# Designing a minibinder against a Paludibacter cupin

The target is a cupin type-2 domain-containing protein from Paludibacter sp.

Target sequence: MEPFLIDIKPSDSSKLTASSHEGEEFLYVLKGSITVLYGLDEFVLNTGESIYYDSIVEHLVTSANDDPAQVLAVVYTPN

Starting binder sequence: HLKRRRRKPYRANSFRKRLKKGNKTISVIAMPYKDEKGRKVLLIMVYDENRNEVVEAKLFENPEDGINFLREYFAEYGEDREELVEEVRKLLAQ

All structures and outcomes described here are computed predictions, and none has been verified by measurement.

## Trial 1: A57P

Is the A57P variant a stronger binder?

No, it is predicted to be far weaker, so the starting design remains the current lead. Ala57, in the binder's fifth strand, rests against target Pro3. The variant cannot be placed reliably on the target, leaving no new contacts to interpret. Proline restricts the backbone and lacks an amide hydrogen, which this particular design may tolerate poorly.

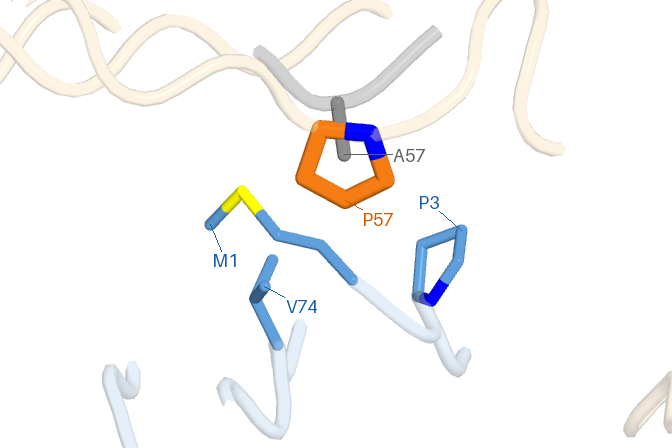
A57P overlaid on the earlier design's pose, with the old side chain in gray, the new one in orange, and target Met1, Pro3 and Val74 in blue. The close-ups each come from a single predicted structure, whose polar contacts are dashed; a bond that most other predictions lack is treated as absent in the text.

## Trial 2: Y33K

What is the verdict on Y33K: tighter, looser or the same binding?

Looser in the prediction, and the edit is dropped. Tyr33, in the binder's third strand, lies against target Phe26 and Tyr52. Lysine keeps Phe26 and forms a salt bridge with target Glu24, but loses Tyr52. Elsewhere, binder Asn52 gains a hydrogen bond to target Gln70, while binder Ser14 loses its contacts with target Tyr28 and Ser50. The new charge pair apparently cannot replace the aromatic packing.

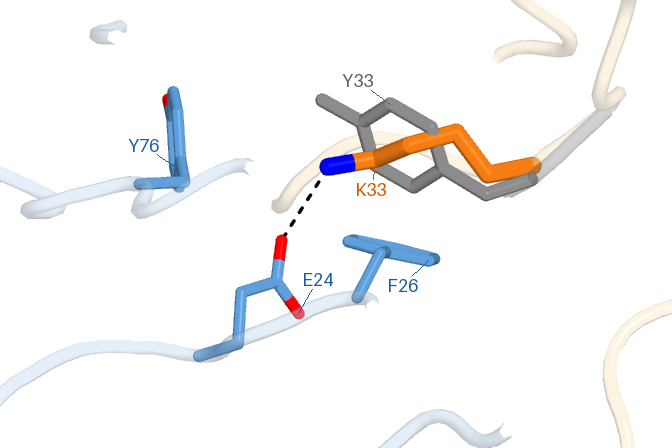
Y33K near target Glu24, Phe26 and Tyr76, with the old binder overlaid on the new pose.

## Trial 3: L59F

Is binding impaired by L59F?

No, predicted binding is preserved, and the current lead stands. Leu59, in the binder's fifth strand, touches target Met1 and Tyr76. Phenylalanine keeps both and also reaches target Phe26, but the extra hydrophobic contact brings no evident benefit.

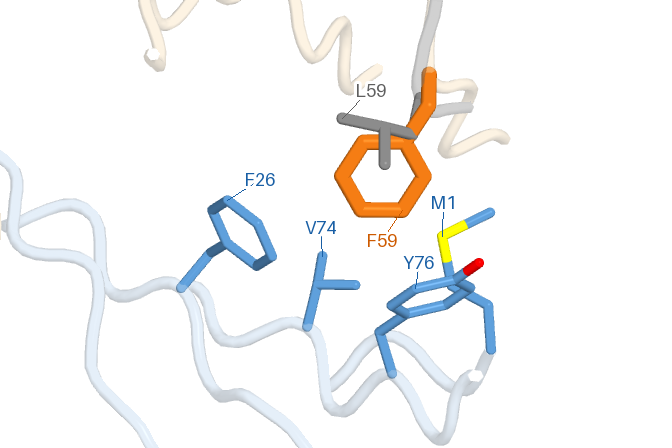
L59F beside target Met1, Phe26, Val74 and Tyr76.

## Trial 4: R11V

Does R11V make the binder stick better to the target?

Yes, it improves predicted binding and joins the current lead. Arg11, in the binder's first strand, forms a salt bridge with target Glu49, hydrogen-bonds to the backbone of target Val44 and touches target Ile51. Valine gives up the polar contacts and sits against target Phe43 and Ile51. Its compact, branched side chain favors strands and probably suits this hydrophobic patch.

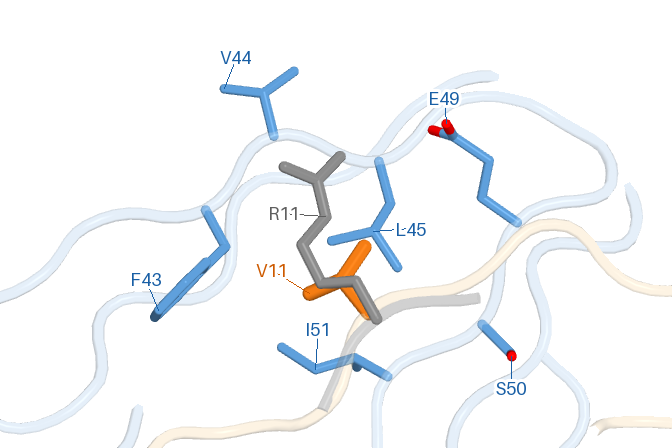
R11V with target Phe43, Val44, Glu49 and Ile51 among its neighbors.

## Trial 5: Y33M

Will the target be bound less tightly after Y33M?

Yes, less tightly according to the model, so binder Tyr33 stays. Methionine retains target Phe26 but loses target Tyr52. Binder Val11 and Met31 also lose their packing against target Phe43 and Tyr28, respectively, and binder Ala12 loses a hydrogen bond to target Ser50. Both lysine and methionine give up Tyr52, suggesting that a ring spans the two target aromatics better than a flexible chain does.

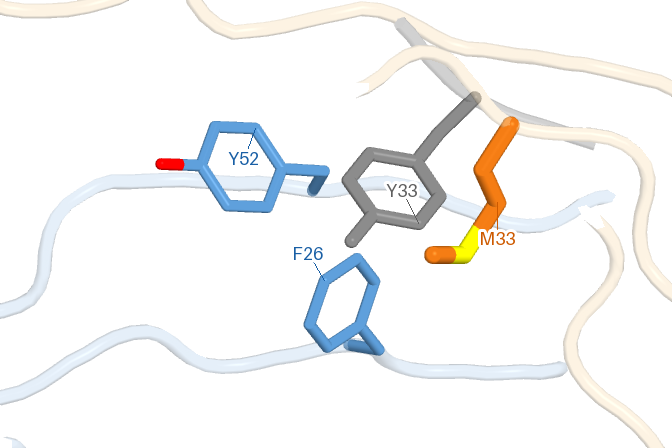
Y33M beside target Phe26 and Tyr52.

## Trial 6: Y47V

Does Y47V hurt or help binding to the target?

It hurts predicted binding and is set aside. Tyr47, in the binder's fourth strand, covers target Leu5, Leu30 and Leu72, whereas valine reaches only Leu72. New hydrogen bonds link binder Arg16 to the backbone of target Leu30 and binder Asn52 to target Gln70, but they do not appear to compensate. Valine is probably too short for this leucine cluster.

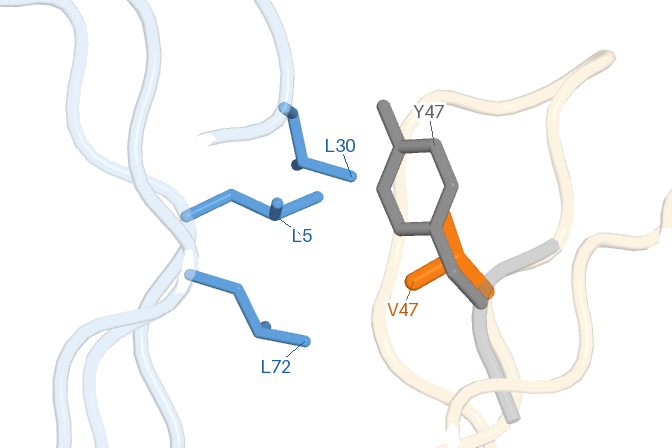
Y47V facing target Leu5, Leu30 and Leu72.

## Trial 7: N13K

Is the N13K variant a stronger binder?

Yes, it is predicted to be stronger, and the current lead now carries R11V/N13K. At this position in the binder's first strand, asparagine and lysine both only graze target Gly48 and Glu49. The contacts do not explain the gain, although longer-range attraction between lysine and Glu49 is one possibility.

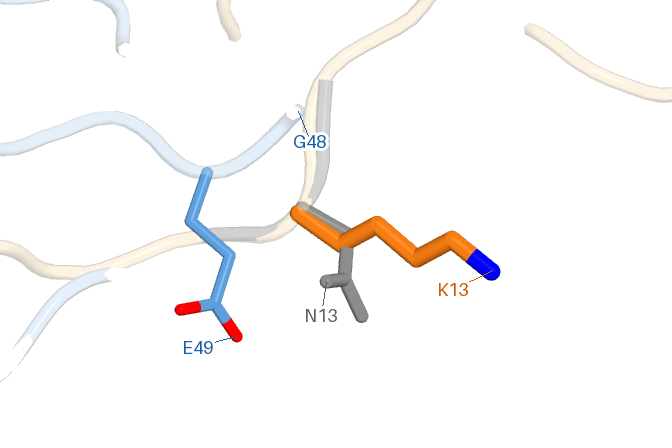
N13K near target Gly48 and Glu49.

## Trial 8: A57P

On the current lead, does A57P give tighter, looser or the same binding?

About the same in the model, and the edit is not kept. Binder Ala57 touches target Pro3, while proline touches target Met1 and Val74 as well. The same edit fares far worse in trial 1, before R11V/N13K. Those edits may anchor the binder well enough to accommodate proline, though neither can be credited alone. An edit's effect can depend on the design that receives it.

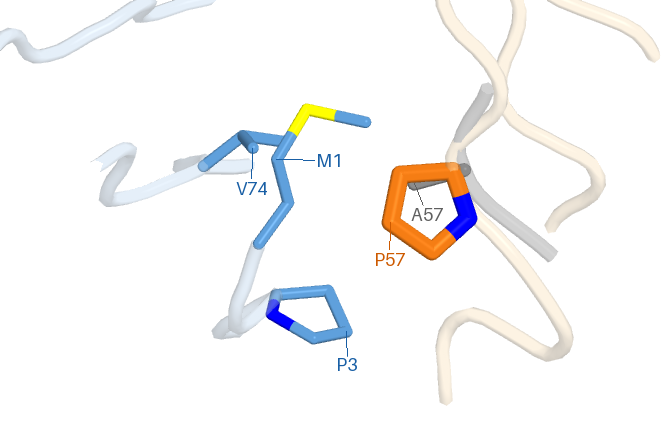
A57P beside target Met1, Pro3 and Val74.

## Trial 9: V11M

Is binding impaired by V11M?

Yes, predicted binding is impaired, so binder Val11 stays. Methionine keeps valine's contacts with target Phe43 and Ile51 and adds target Leu45, so the contacts alone do not explain the decline. Valine outperforms both arginine and methionine here, which suggests that a short, strand-favoring side chain matters more than reach.

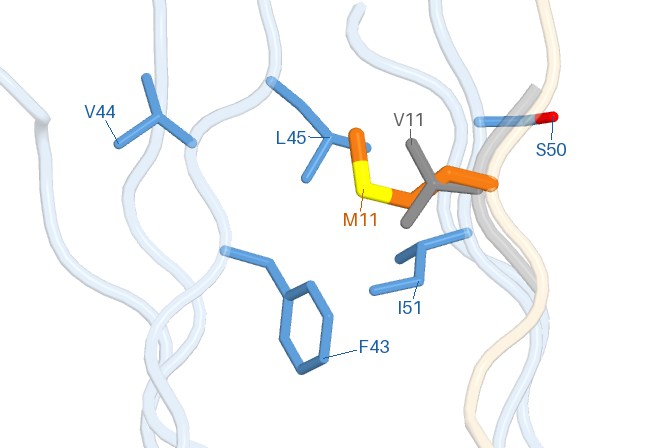
V11M with target Phe43, Leu45 and Ile51 among its neighbors.

## Trial 10: R16F

Would R16F make the binder stick better?

No, it makes predicted binding worse and is dropped. Arg16, in the binder's second strand, lies against target Tyr28, as does phenylalanine. Meanwhile, target Leu72 gains a contact with binder Ile29 and loses one with binder Val54. This small rearrangement offers no clear cause for the result.

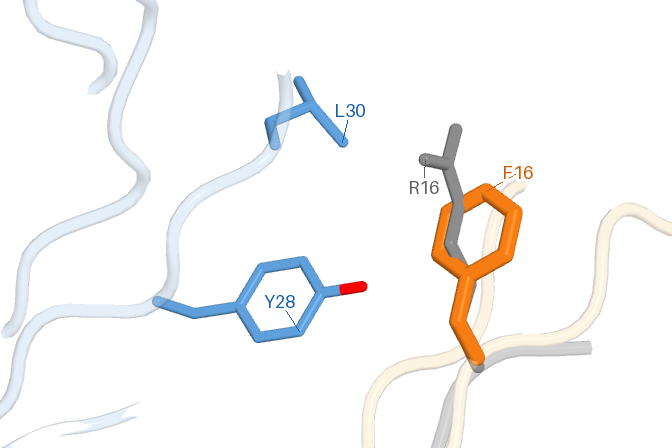
R16F beside target Tyr28 and Leu30.

## Trial 11: Y47F

Will the target be bound less tightly after Y47F?

No, it is expected to be bound about as tightly, and the current lead is unchanged. Binder Tyr47 now touches target Leu30 and Leu72, and phenylalanine touches both plus target Leu5. Taken with the valine result, this suggests that the large ring matters and the hydroxyl is dispensable.

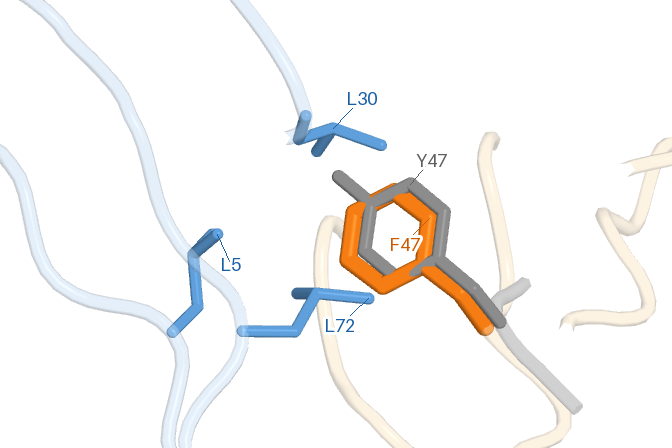
Y47F facing target Leu5, Leu30 and Leu72.

## Trial 12: L43K

Does L43K hurt or help binding?

It hurts predicted binding severely and is rejected. Leu43, in the binder's fourth strand, nestles against target Met1, Phe26 and Val74. Lysine keeps the last two but loses Met1. Binder Ala57 also loses target Pro3, and binder Leu59 loses target Met1. Placing a charge in this hydrophobic patch is probably costly and may disturb the neighboring strand's packing.

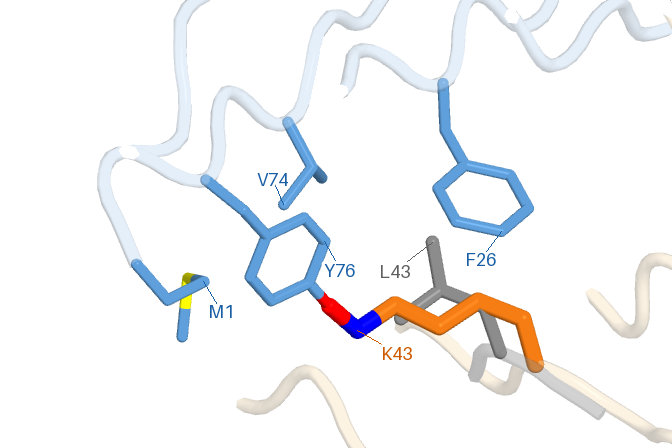
L43K among target Met1, Phe26, Val74 and Tyr76.

## Trial 13: L59P

Is the L59P variant a stronger binder?

Yes, it is computed to be stronger, making the current lead R11V/N13K/L59P. Binder Leu59 touches only target Met1 at this stage, and proline does likewise. The gains lie elsewhere: binder Met45 reaches target Tyr28, and binder Ala57 reaches target Val74. Since the larger phenylalanine makes little difference in trial 3, proline may act through backbone shape, subtly reseating the sheet.

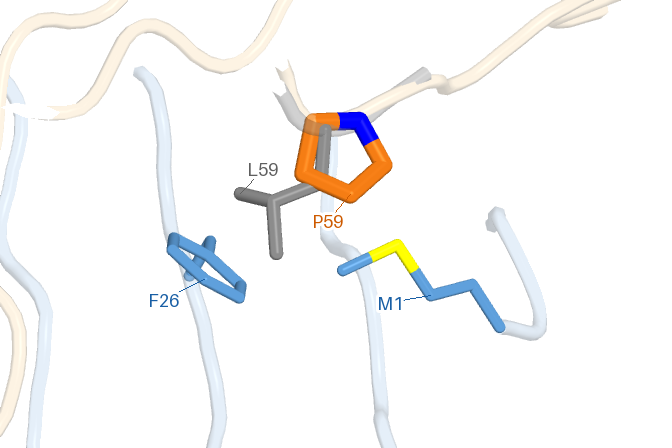
L59P near target Met1 and Phe26.

## Trial 14: R51F

What is the verdict on R51F: tighter, looser or the same?

Predicted binding is about the same, and the edit is not carried forward. Position 51 lies in a binder loop where neither arginine nor phenylalanine makes lasting contact with the target. That probably explains why so large a chemical change matters so little.

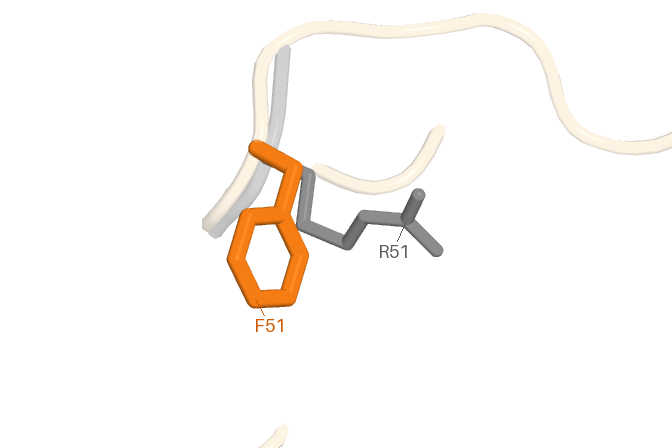
R51F, with no target residue near enough to be drawn.

## Trial 15: K8L

Is binding impaired by K8L?

No, it is preserved in the model, and the current lead stands. Lys8, in a binder loop, only brushes target Tyr52, and leucine finds no consistent partner. Neither side chain seems to contribute much to the interface.

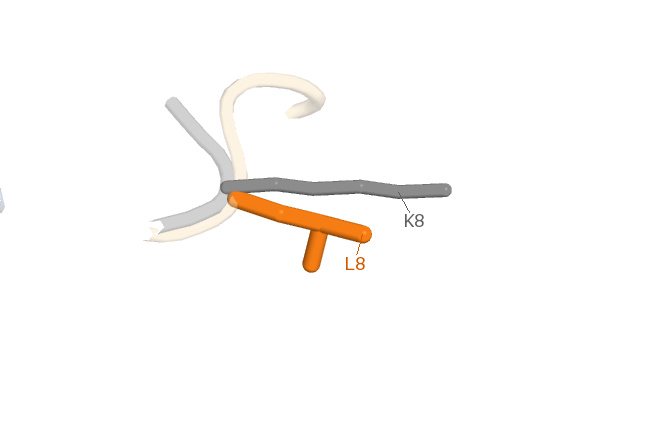
K8L, with no target residue within drawing range.

## Trial 16: R7F

Does R7F make the binder stick better to the target?

Yes, it improves predicted binding and enters the current lead. Binder Arg7, in a loop, forms a salt bridge with target Glu24 and both hydrogen-bonds to and leans on target Tyr52. Phenylalanine instead packs against target Glu24, Tyr52, Tyr53 and Asp54.

Neighboring binder Arg6 takes over the Glu24 salt bridge, hydrogen-bonds to the backbone of target Gly23, and uses its own backbone to bond to target Asp54. The benefit may come from broader ring packing together with these new polar contacts.

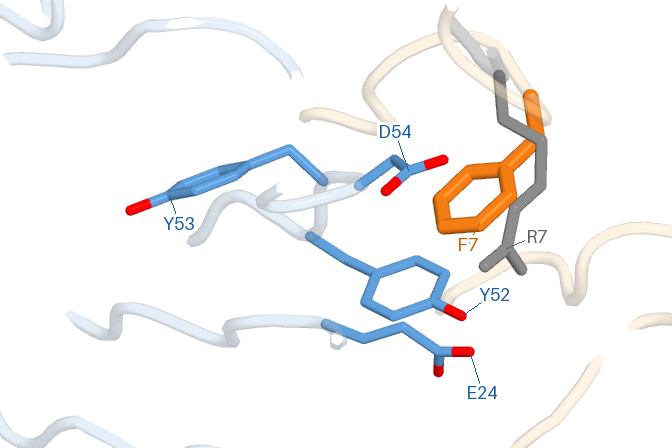
R7F beside target Glu24, Tyr52, Tyr53 and Asp54.

## Trial 17: L43N

Will the target be bound less tightly after L43N?

Yes, less tightly in the prediction, so binder Leu43 stays. Leucine contacts target Phe26 and Val74, while asparagine keeps Phe26, loses Val74 and hydrogen-bonds to target Tyr76. Binder Pro59 also gains contact with Tyr76, but binder Arg6 loses its hydrogen bond to target Gly23, its salt bridge with target Glu24 and its packing against target Asp54. As with lysine, a polar side chain seems ill suited to this hydrophobic site.

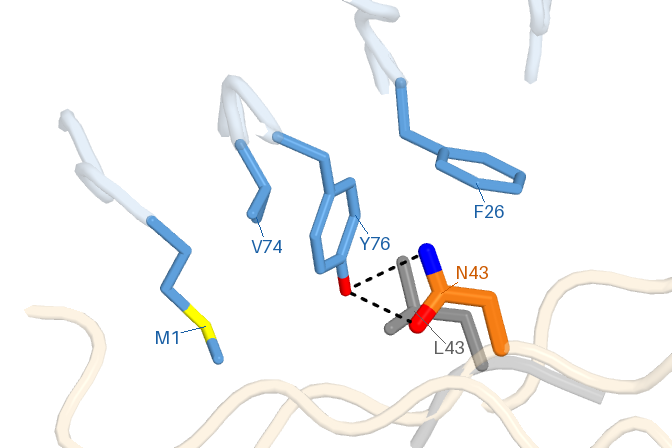
L43N among target Met1, Phe26, Val74 and Tyr76.

## The final design

The best design overall comes from trial 16 and carries R7F/R11V/N13K/L59P. It is predicted to bind far better than the starting design, and its interface is modelled with confidence.

Final binder sequence: HLKRRRFKPYVAKSFRKRLKKGNKTISVIAMPYKDEKGRKVLLIMVYDENRNEVVEAKPFENPEDGINFLREYFAEYGEDREELVEEVRKLLAQ

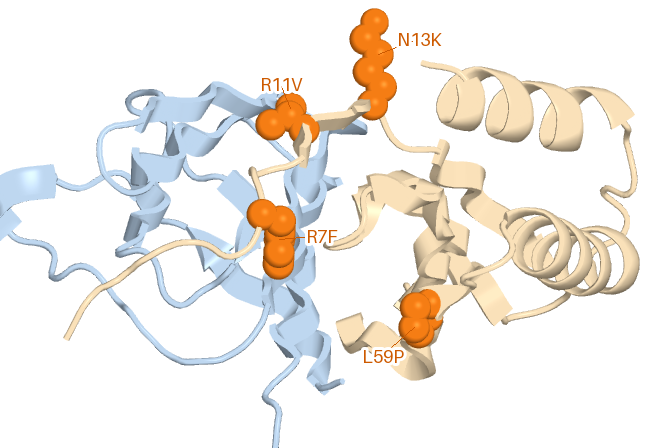
The whole final complex, with the target in pale blue, the binder in pale orange and the R7F/R11V/N13K/L59P side chains as orange spheres.

## What this target wants from a binder

The predictions favor a binder that pairs with a target strand and covers the hydrophobic surface beside it. Binder Tyr10, Ala12 and Ser14 make backbone hydrogen bonds with target Tyr52, Ser50 and Gly48, respectively. Alongside them, binder Pro9 and Val11 cover target Phe43 and Ile51, with compact valine preferred to longer side chains at position 11. Lysine is favored over asparagine at binder position 13, for uncertain reasons. In the preceding loop, the favored arrangement is an aromatic ring at binder position 7, with binder Arg6 pairing with target Glu24 and Asp54.

Across the binder's sheet, the predictions favor tyrosine at 33 to span target Phe26 and Tyr52, leucine at 43 against target Phe26 and Val74, and either tyrosine or phenylalanine at 47 over the target's leucine cluster. Arginine is preferred to phenylalanine at binder position 16, and proline to leucine at 59.

The modelled results argue against charged or polar residues at binder position 43, flexible replacements for the ring at 33 and a small side chain at 47. Proline at 57 is neutral at best, and the hydrophobic edits tried at loop positions 8 and 51 offer no predicted gain.